Mutating a nanobody against Lactococcus arsenate reductase

The target was arsenate reductase from Lactococcus, or possibly one domain of it. Its site was a mostly helical surface on which lysines lay among aromatic side chains, and the binder was a 118-residue nanobody.

Target sequence: MNMENITIYYKENSDACTKAMDWFEKNNITVNMKKIDTITHREIFQLIYLSGLDVSDILRKLHMYSFLEQKNKWKLNKLRFGESLSFLERHTELLELPIVLSNEKAVSGYNEEQLKSFLL

Starting nanobody: QVQLVESGGGLVQPGGSLRLSCAASGFTISSYDMTWVRQAPGKGPEWIAVISPNGDIMRTDSTKGRFTISRDNAKNTLYLQMTSLKPEDTALYYCAKEDSFSSDIDYRGPGTQVTVSS

Co-folded model of the target and the binder:
Amino acid sequence: MNMENITIYYKENSDACTKAMDWFEKNNITVNMKKIDTITHREIFQLIYLSGLDVSDILRKLHMYSFLEQKNKWKLNKLRFGESLSFLERHTELLELPIVLSNEKAVSGYNEEQLKSFLL
Amino acid sequence: QVQLVESGGGLVQPGGSLRLSCAASGFTISSYDMTWVRQAPGKGPEWIAVISPNGDIMRTDSTKGRFTISRDNAKNTLYLQMTSLKPEDTALYYCAKEDSFSSDIDYRGPGTQVTVSS
């Protein structure tokens, strides 16, 4: 039984976010829901630290980007690590969603295999 | 006091060329991402090009390489070289200073009008 305090950062009208919510409900796991625009650089750091991903790994796939989003990713890639977290806090549209965080685990995007770790 | 003042616009025939200038004061342009944006009447703003502090450039594909951003750090001035102008390039063109940790525009100029018409 997982007693962790789990938060899902989401946006409206996202199939991936809906799938994650449904997965936790089906497995009787209670989660806190927060809109992605409330995420801070501290939670983005937590995502990177707990998941072992780097900044490039937590971004949406490039082919889904508008020109302005491509420009924002270009700017992000020139920043130092700490600066990139602050940038992403202000440009959360670049982040792959959902983001699932607890004190011990973090998952970027809908990944059922990784979500199974919350069953232990 | 931060100021950005654009110049070099005007009426030009299709196929013509213009060089827009953006004179900056109150800050050093080479320390920030600097950009050109255009806005046609009744349309939203369109990013044209950006130059970073280290001199890297990104340009919109929509102008198909006809527009080139540059700067003269000694004059603290940003440029947009426009060639092979088309009627669809008609717009108000303005330069902008972006925030260091976001793509929010900190300051922009009043713009210079470019009108491409036969």

Nothing was measured: all structures and outcomes here were computed. Numbering runs sequentially along each chain and follows no antibody scheme. Every residue mentioned from 67 to 91 is the target's, and all others are the binder's.

In the starting model, the binder's Asp33 (CDR1), Asp56 (CDR2) and Glu98 (CDR3) formed salt bridges with target lysines. CDR2 also covered target Trp74, while framework residues Trp47 and Thr60 rested on target Phe67.

1. The first candidate combined D33Y in CDR1, I57L and M58F in CDR2, and F101A in CDR3. Asp33 had paired with target Lys75, Ile57 had grazed Trp74, Met58 had lain against Phe67, Gln70, Lys71 and Trp74, and Phe101 had touched Glu83. The prediction placed this candidate below the starting nanobody, which remained the working design. No reliable pose emerged; losing the Asp33 charge was one possible cause.

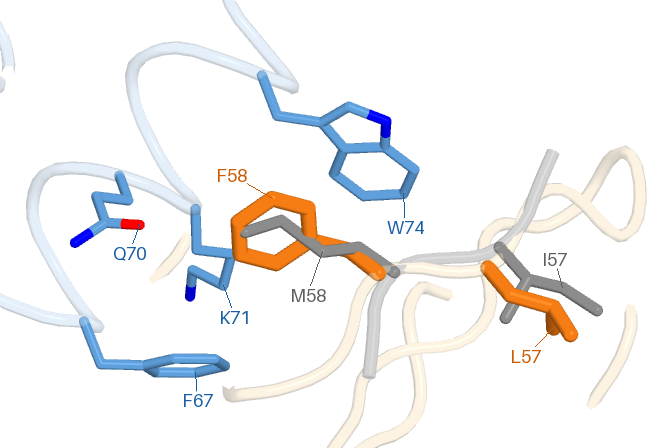
M58F and I57L beside target Phe67, Gln70, Lys71 and Trp74, with old side chains gray, new ones orange and target residues blue. These views use one predicted model apiece and draw its polar contacts as dashes; the discussion ignores those that don't recur across predictions.

2. Next came V50W and M58L in CDR2, with F101K and S103R in CDR3. Val50, like Met58, had touched target Lys71 and Trp74, and Ser103 had hydrogen-bonded to Lys71, Asn72 and His91. Predicted binding was weaker than for the working design. The pose was uncertain, though added positive charge may have suited this lysine-rich site poorly.

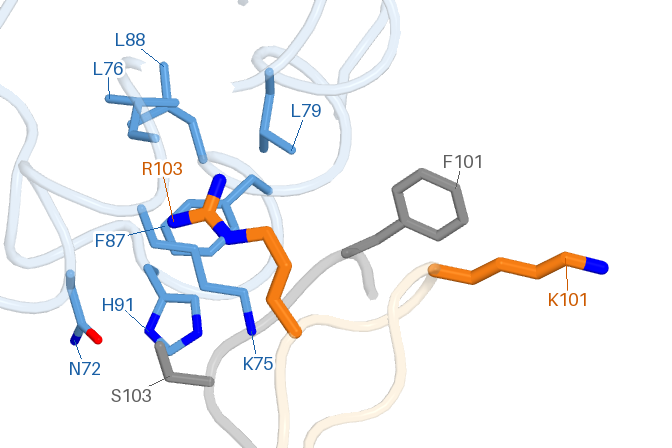
S103R and F101K laid onto the earlier pose, near target Asn72, Lys75, Phe87 and His91.

3. F101Y added a hydroxyl to the CDR3 ring that rested on target Glu83. By the model's account, it made no real difference to binding, and it was not kept. Tyrosine made the same contact, suggesting that the hydroxyl found nothing useful to do.

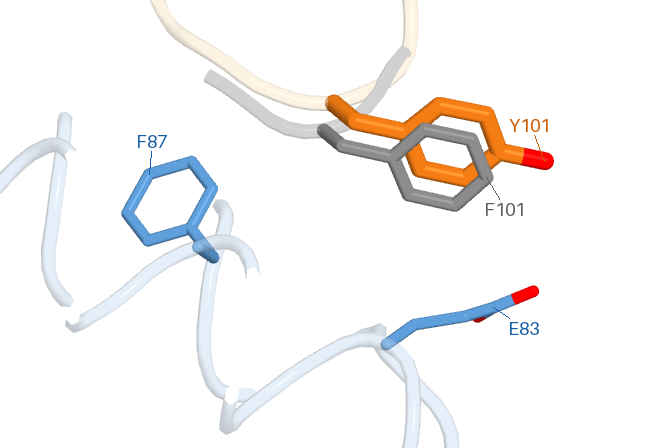
F101Y beside target Glu83 and Phe87.

4. S52A removed the hydroxyl from a CDR2 serine lying against target Trp74 and Lys78. Relative to the working design, it was predicted to bind about the same, so serine stayed. Alanine touched both residues too, which implied that the hydroxyl was dispensable.

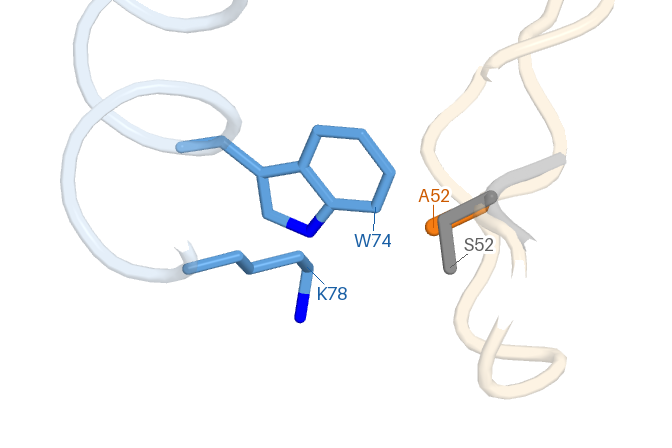
S52A beside target Trp74 and Lys78.

5. M58W replaced the flexible CDR2 methionine that spanned target Phe67, Gln70, Lys71 and Trp74. This variant was computed to bind more tightly and became the working design. Trp58 touched only Lys71 and Trp74, while framework Ser62 gained contact with Phe67 and Ser52 eased away from Lys78. The broad, rigid indole probably fitted well against the lysine chain and the target's own tryptophan.

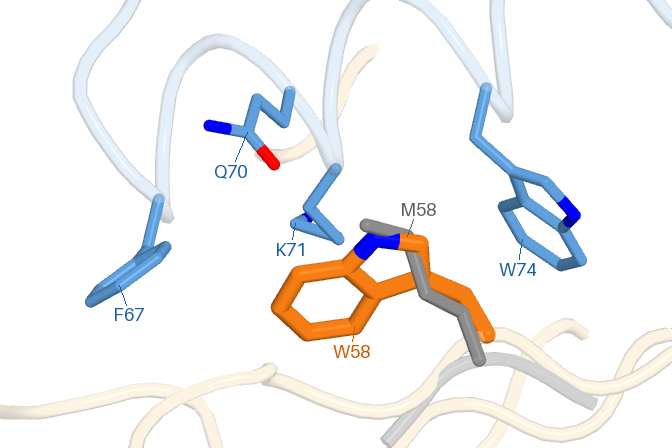
M58W beside target Phe67, Gln70, Lys71 and Trp74.

6. S52A was tried in the Trp58 background, where Ser52 only brushed target Trp74 and Lys78. Swapping in alanine was expected to leave an equally good binder, and it was not carried forward. Ala52 settled against Trp74, but binder Asp99 lost a salt bridge to Arg90, so the effects may have cancelled.

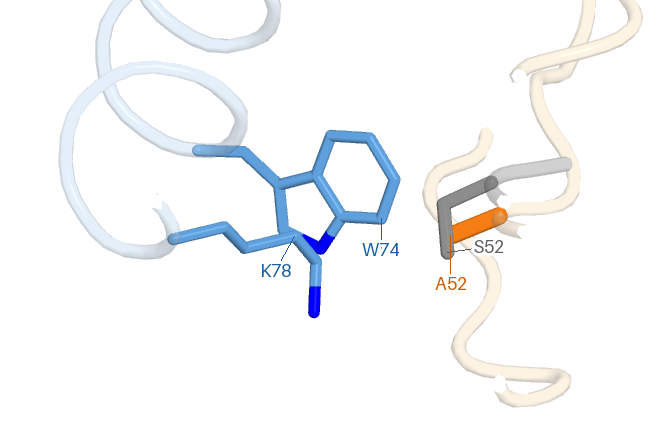
S52A near target Trp74 and Lys78.

7. V50P came with S100E, S102T and S103T in CDR3. Val50 and Ser103 still had their original contacts, Ser100 had skimmed target Lys75 and Leu79, and Ser102 had touched Arg90 and made a backbone hydrogen bond to Lys75. The calculation put this candidate far below the working design. It could not be placed with confidence. Proline may have distorted its strand, or the branched threonines may have crowded the loop.

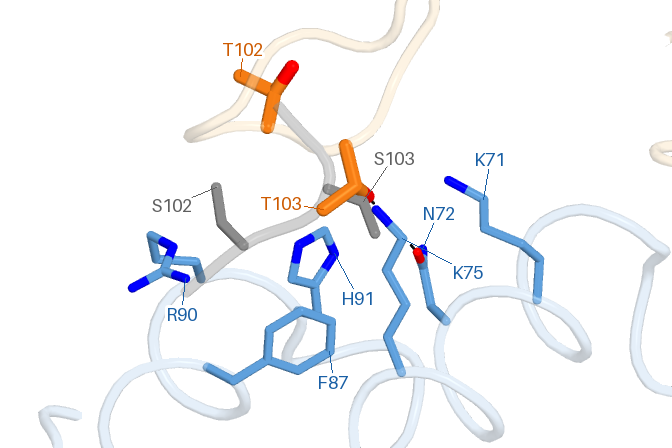
S103T and S102T near target Lys71, Asn72, Lys75, Arg90 and His91.

8. D33E, V50I, D56P and S103Y were made together. Asp33 and Asp56 had paired with target Lys75 and Lys78 respectively, Val50 had met Lys71 and Trp74, and Ser103 had supplied hydrogen bonds. Modelled binding was much weaker than for the working design. No dependable pose was found. Plausible causes included the lost Asp56 charge and a bulky ring where a serine had fitted.

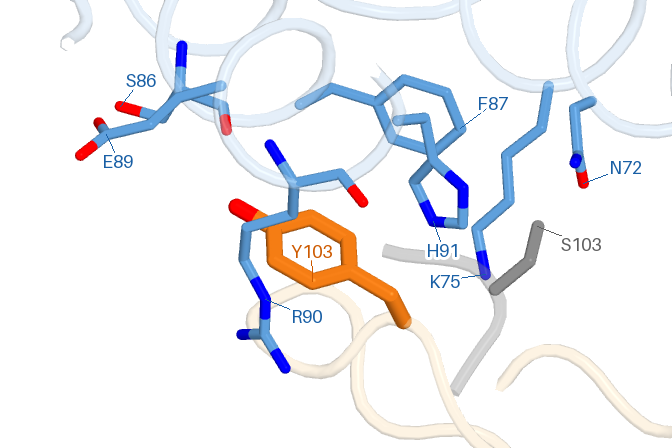
S103Y laid onto the earlier pose, near target Asn72, Lys75, Phe87, Arg90 and His91.

9. D33Y, D56Q, E98D and S100I altered the lightly engaged Ser100 and the acids facing the target's lysines, including Glu98, which had bridged Lys71 and Lys75. The model judged this a large loss for binding. The new contacts were unresolved, but removing two acids and shortening another probably weakened the charge pairing.

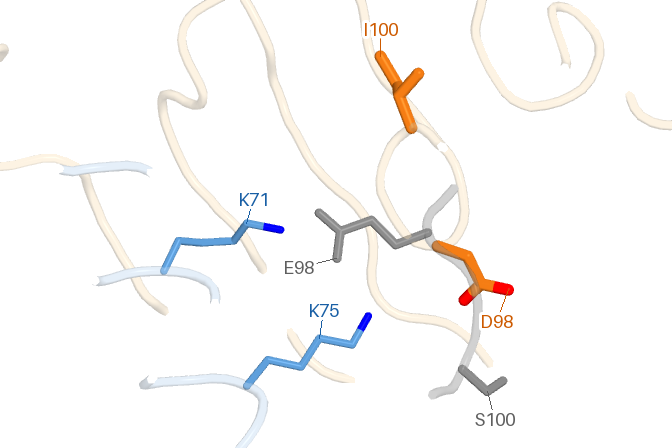
S100I and E98D laid onto the earlier pose, near target Lys71 and Lys75.

10. S52Y, I57L, D99E and S100R changed three marginal contacts along with Asp99, which had a backbone hydrogen bond to target Lys75 and a salt bridge to Arg90. Compared with the working design, this candidate was predicted to bind far worse. No trustworthy pose was available. Tyrosine may have been too large for position 52, though the other mutations could also have been responsible.

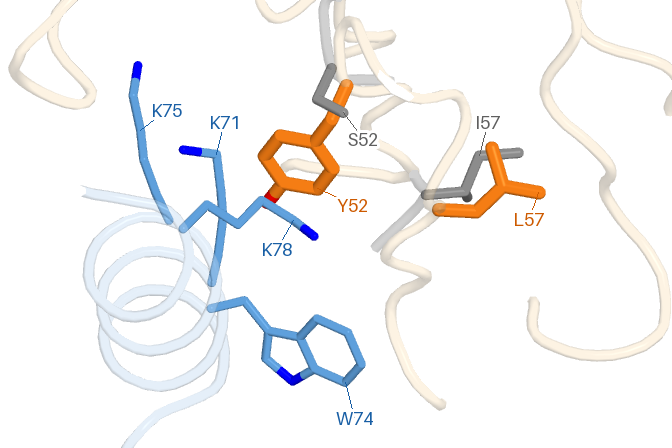
S52Y and I57L near target Lys71, Trp74, Lys75 and Lys78.

11. S31D and M34T in CDR1 accompanied W58F and S102Y. Ser31 and Met34 had lacked stable target contacts, whereas Trp58 had covered Lys71 and Trp74, and Ser102 had met Lys75 and Arg90. The variant was computed to bind much less tightly than the working design. Its placement was unclear. Losing the indole was one suspect, and replacing Met34, which usually points into the nanobody core, was another.

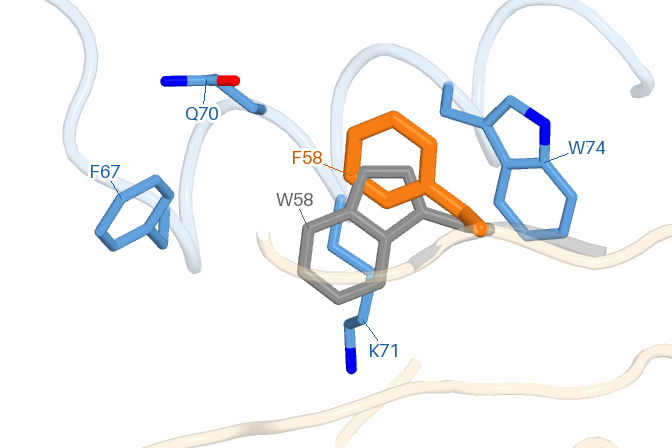
W58F beside target Phe67, Gln70, Lys71 and Trp74.

12. D33W, D56K, F101V and S102E replaced the acids paired with target Lys75 and Lys78 and the CDR3 residues resting on Glu83 and Arg90. These swaps were expected to leave a far weaker binder. The model settled on no clear pose, but neither original salt bridge could have survived, and Lys56 may have repelled Lys78.

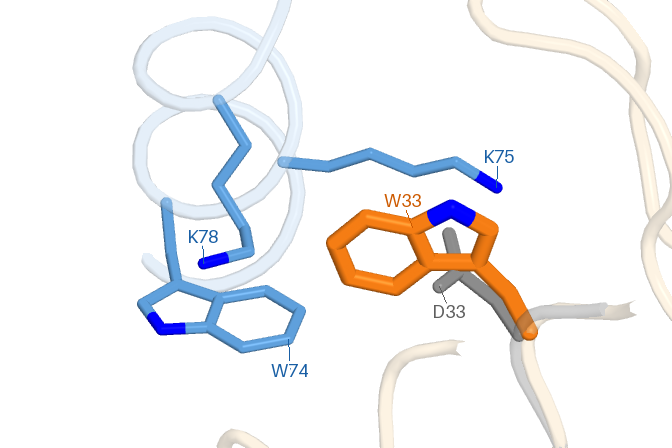
D33W laid onto the earlier pose, near target Trp74, Lys75 and Lys78.

13. D33K, S52T, D56M and S100V changed the same lysine-paired acids and two serines at the fringe of the interface. The prediction ranked this candidate far beneath the working design. No convincing pose resulted. Setting a lysine opposite target Lys75 while neutralizing the partner of Lys78 probably spoiled the charge match.

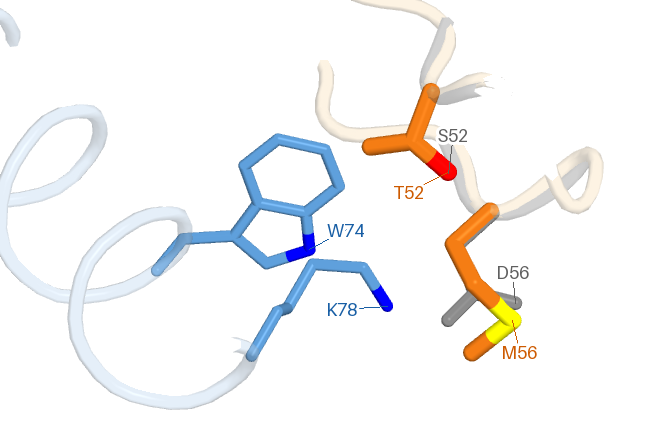
D56M and S52T laid onto the earlier pose, near target Trp74 and Lys78.

14. V50M, S52A and N54D in CDR2 were joined by F101L. Val50 had touched target Lys71 and Trp74, Ser52 and Asn54 had hardly reached Lys78, and Phe101 had leaned on Glu83. Predicted binding strength rose, and all four mutations entered the working design. Met50 extended to Lys75, Ala52 met Trp74 and Lys78, Asp54 formed a salt bridge with Lys78, and Leu101 added a backbone hydrogen bond to Arg90. Binder Asp56 also engaged Trp74, while CDR3 rearranged its hydrogen bonds and lost the Asp99 salt bridge. The extra acid and fuller packing likely helped, although no single mutation could be credited.

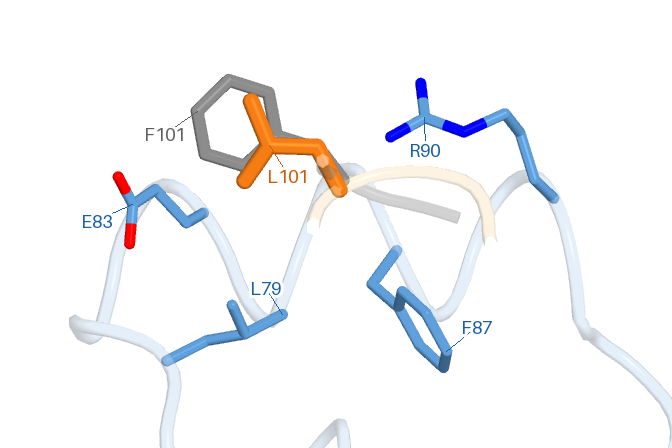
F101L beside target Leu79, Glu83, Phe87 and Arg90.

15. W58F, this time alone, shrank the ring lying on target Lys71 and Trp74. In the model, this was a large loss for binding, and tryptophan stayed. Phe58 reached Phe67 and Gln70 as well, while the framework contacts with Phe67 shifted from Asp61 and Ser62 back to Trp47 and Thr60. This resembled the starting arrangement, suggesting that the indole seated the nanobody more favorably despite touching fewer residues.

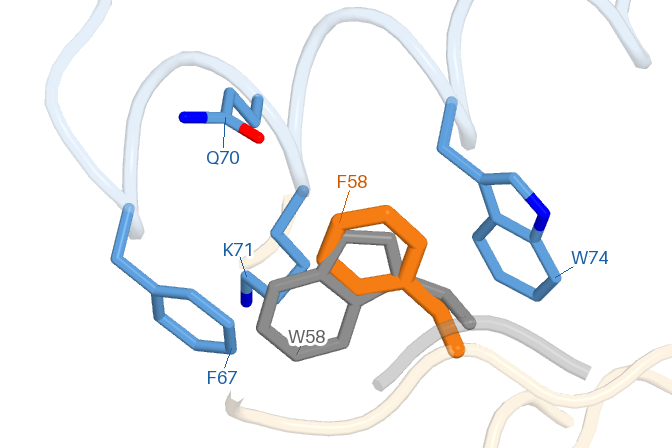
W58F near target Phe67, Gln70, Lys71 and Trp74.

16. S100K lengthened a CDR3 residue that had only glancing contact with target Lys75, Leu79 and Phe87. Relative to the working design, it was predicted to bind better, and it was kept. Lys100 lay along Leu79 and formed a salt bridge with Glu83; Leu101 also reached Leu79, while Ser102 left Arg90. Even on this largely positive surface, lysine apparently fitted because its hydrocarbon stem met a leucine and its charged tip met an acid.

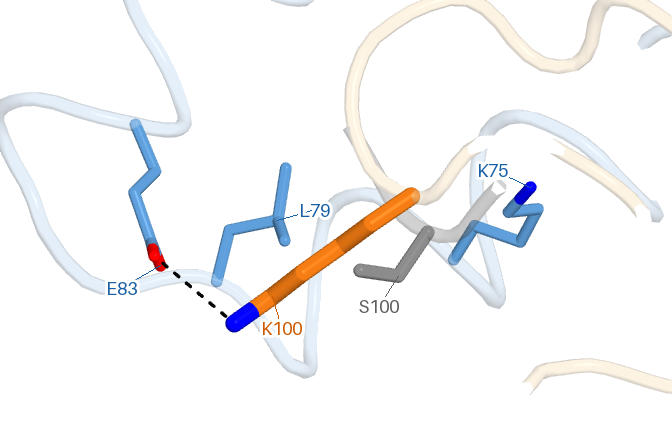
S100K beside target Lys75, Leu79 and Glu83.

17. W58L put a branched aliphatic side chain in place of the indole on target Lys71 and Trp74. The swap was expected to leave a much weaker binder and was discarded. Leu58 touched Phe67, Lys71 and Trp74, but Met50 lost Lys75, and the framework contacts reverted as they had with phenylalanine. The smaller side chain again seemed unable to hold the same seating.

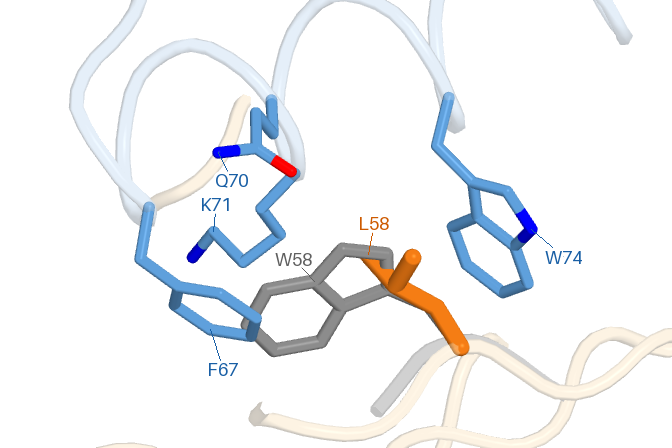
W58L beside target Phe67, Gln70, Lys71 and Trp74.

The best design overall was candidate 16, carrying V50M, S52A, N54D, M58W, S100K and F101L. It was predicted to bind far better than the starting nanobody, with moderate confidence in the modelled interface.

Final nanobody: QVQLVESGGGLVQPGGSLRLSCAASGFTISSYDMTWVRQAPGKGPEWIAMIAPDGDIWRTDSTKGRFTISRDNAKNTLYLQMTSLKPEDTALYYCAKEDKLSSDIDYRGPGTQVTVSS

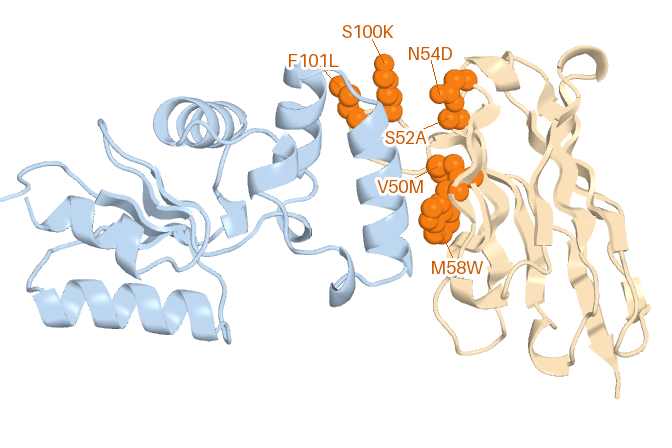
The final complex, with the target pale blue, the binder pale orange and side chains that differ from the start as orange spheres.

The predictions favored a binder that met the target's lysines with acids: Asp33 for Lys75, Glu98 for Lys71 and Lys75, and Asp54 and Asp56 for Lys78. The clearest single preference was tryptophan at binder position 58, against Lys71 and Trp74, where methionine, phenylalanine and leucine all fared worse. Met50 and a small residue at 52 completed that patch, though Met50 was never tested alone, and the framework covered target Phe67 and Leu68. In CDR3, the predictions favored lysine at 100 to reach Glu83 and accepted phenylalanine, tyrosine or leucine at 101. Serines at 102 and 103 supplied hydrogen bonds, and Asp104 paired with Arg90.

The predictions argued most directly against shrinking Trp58. More tentatively, since these mutations came only in groups, they disfavored removing or reversing the charges at 33 and 56, putting proline in CDR2, and adding bulk at 52, 102 or 103.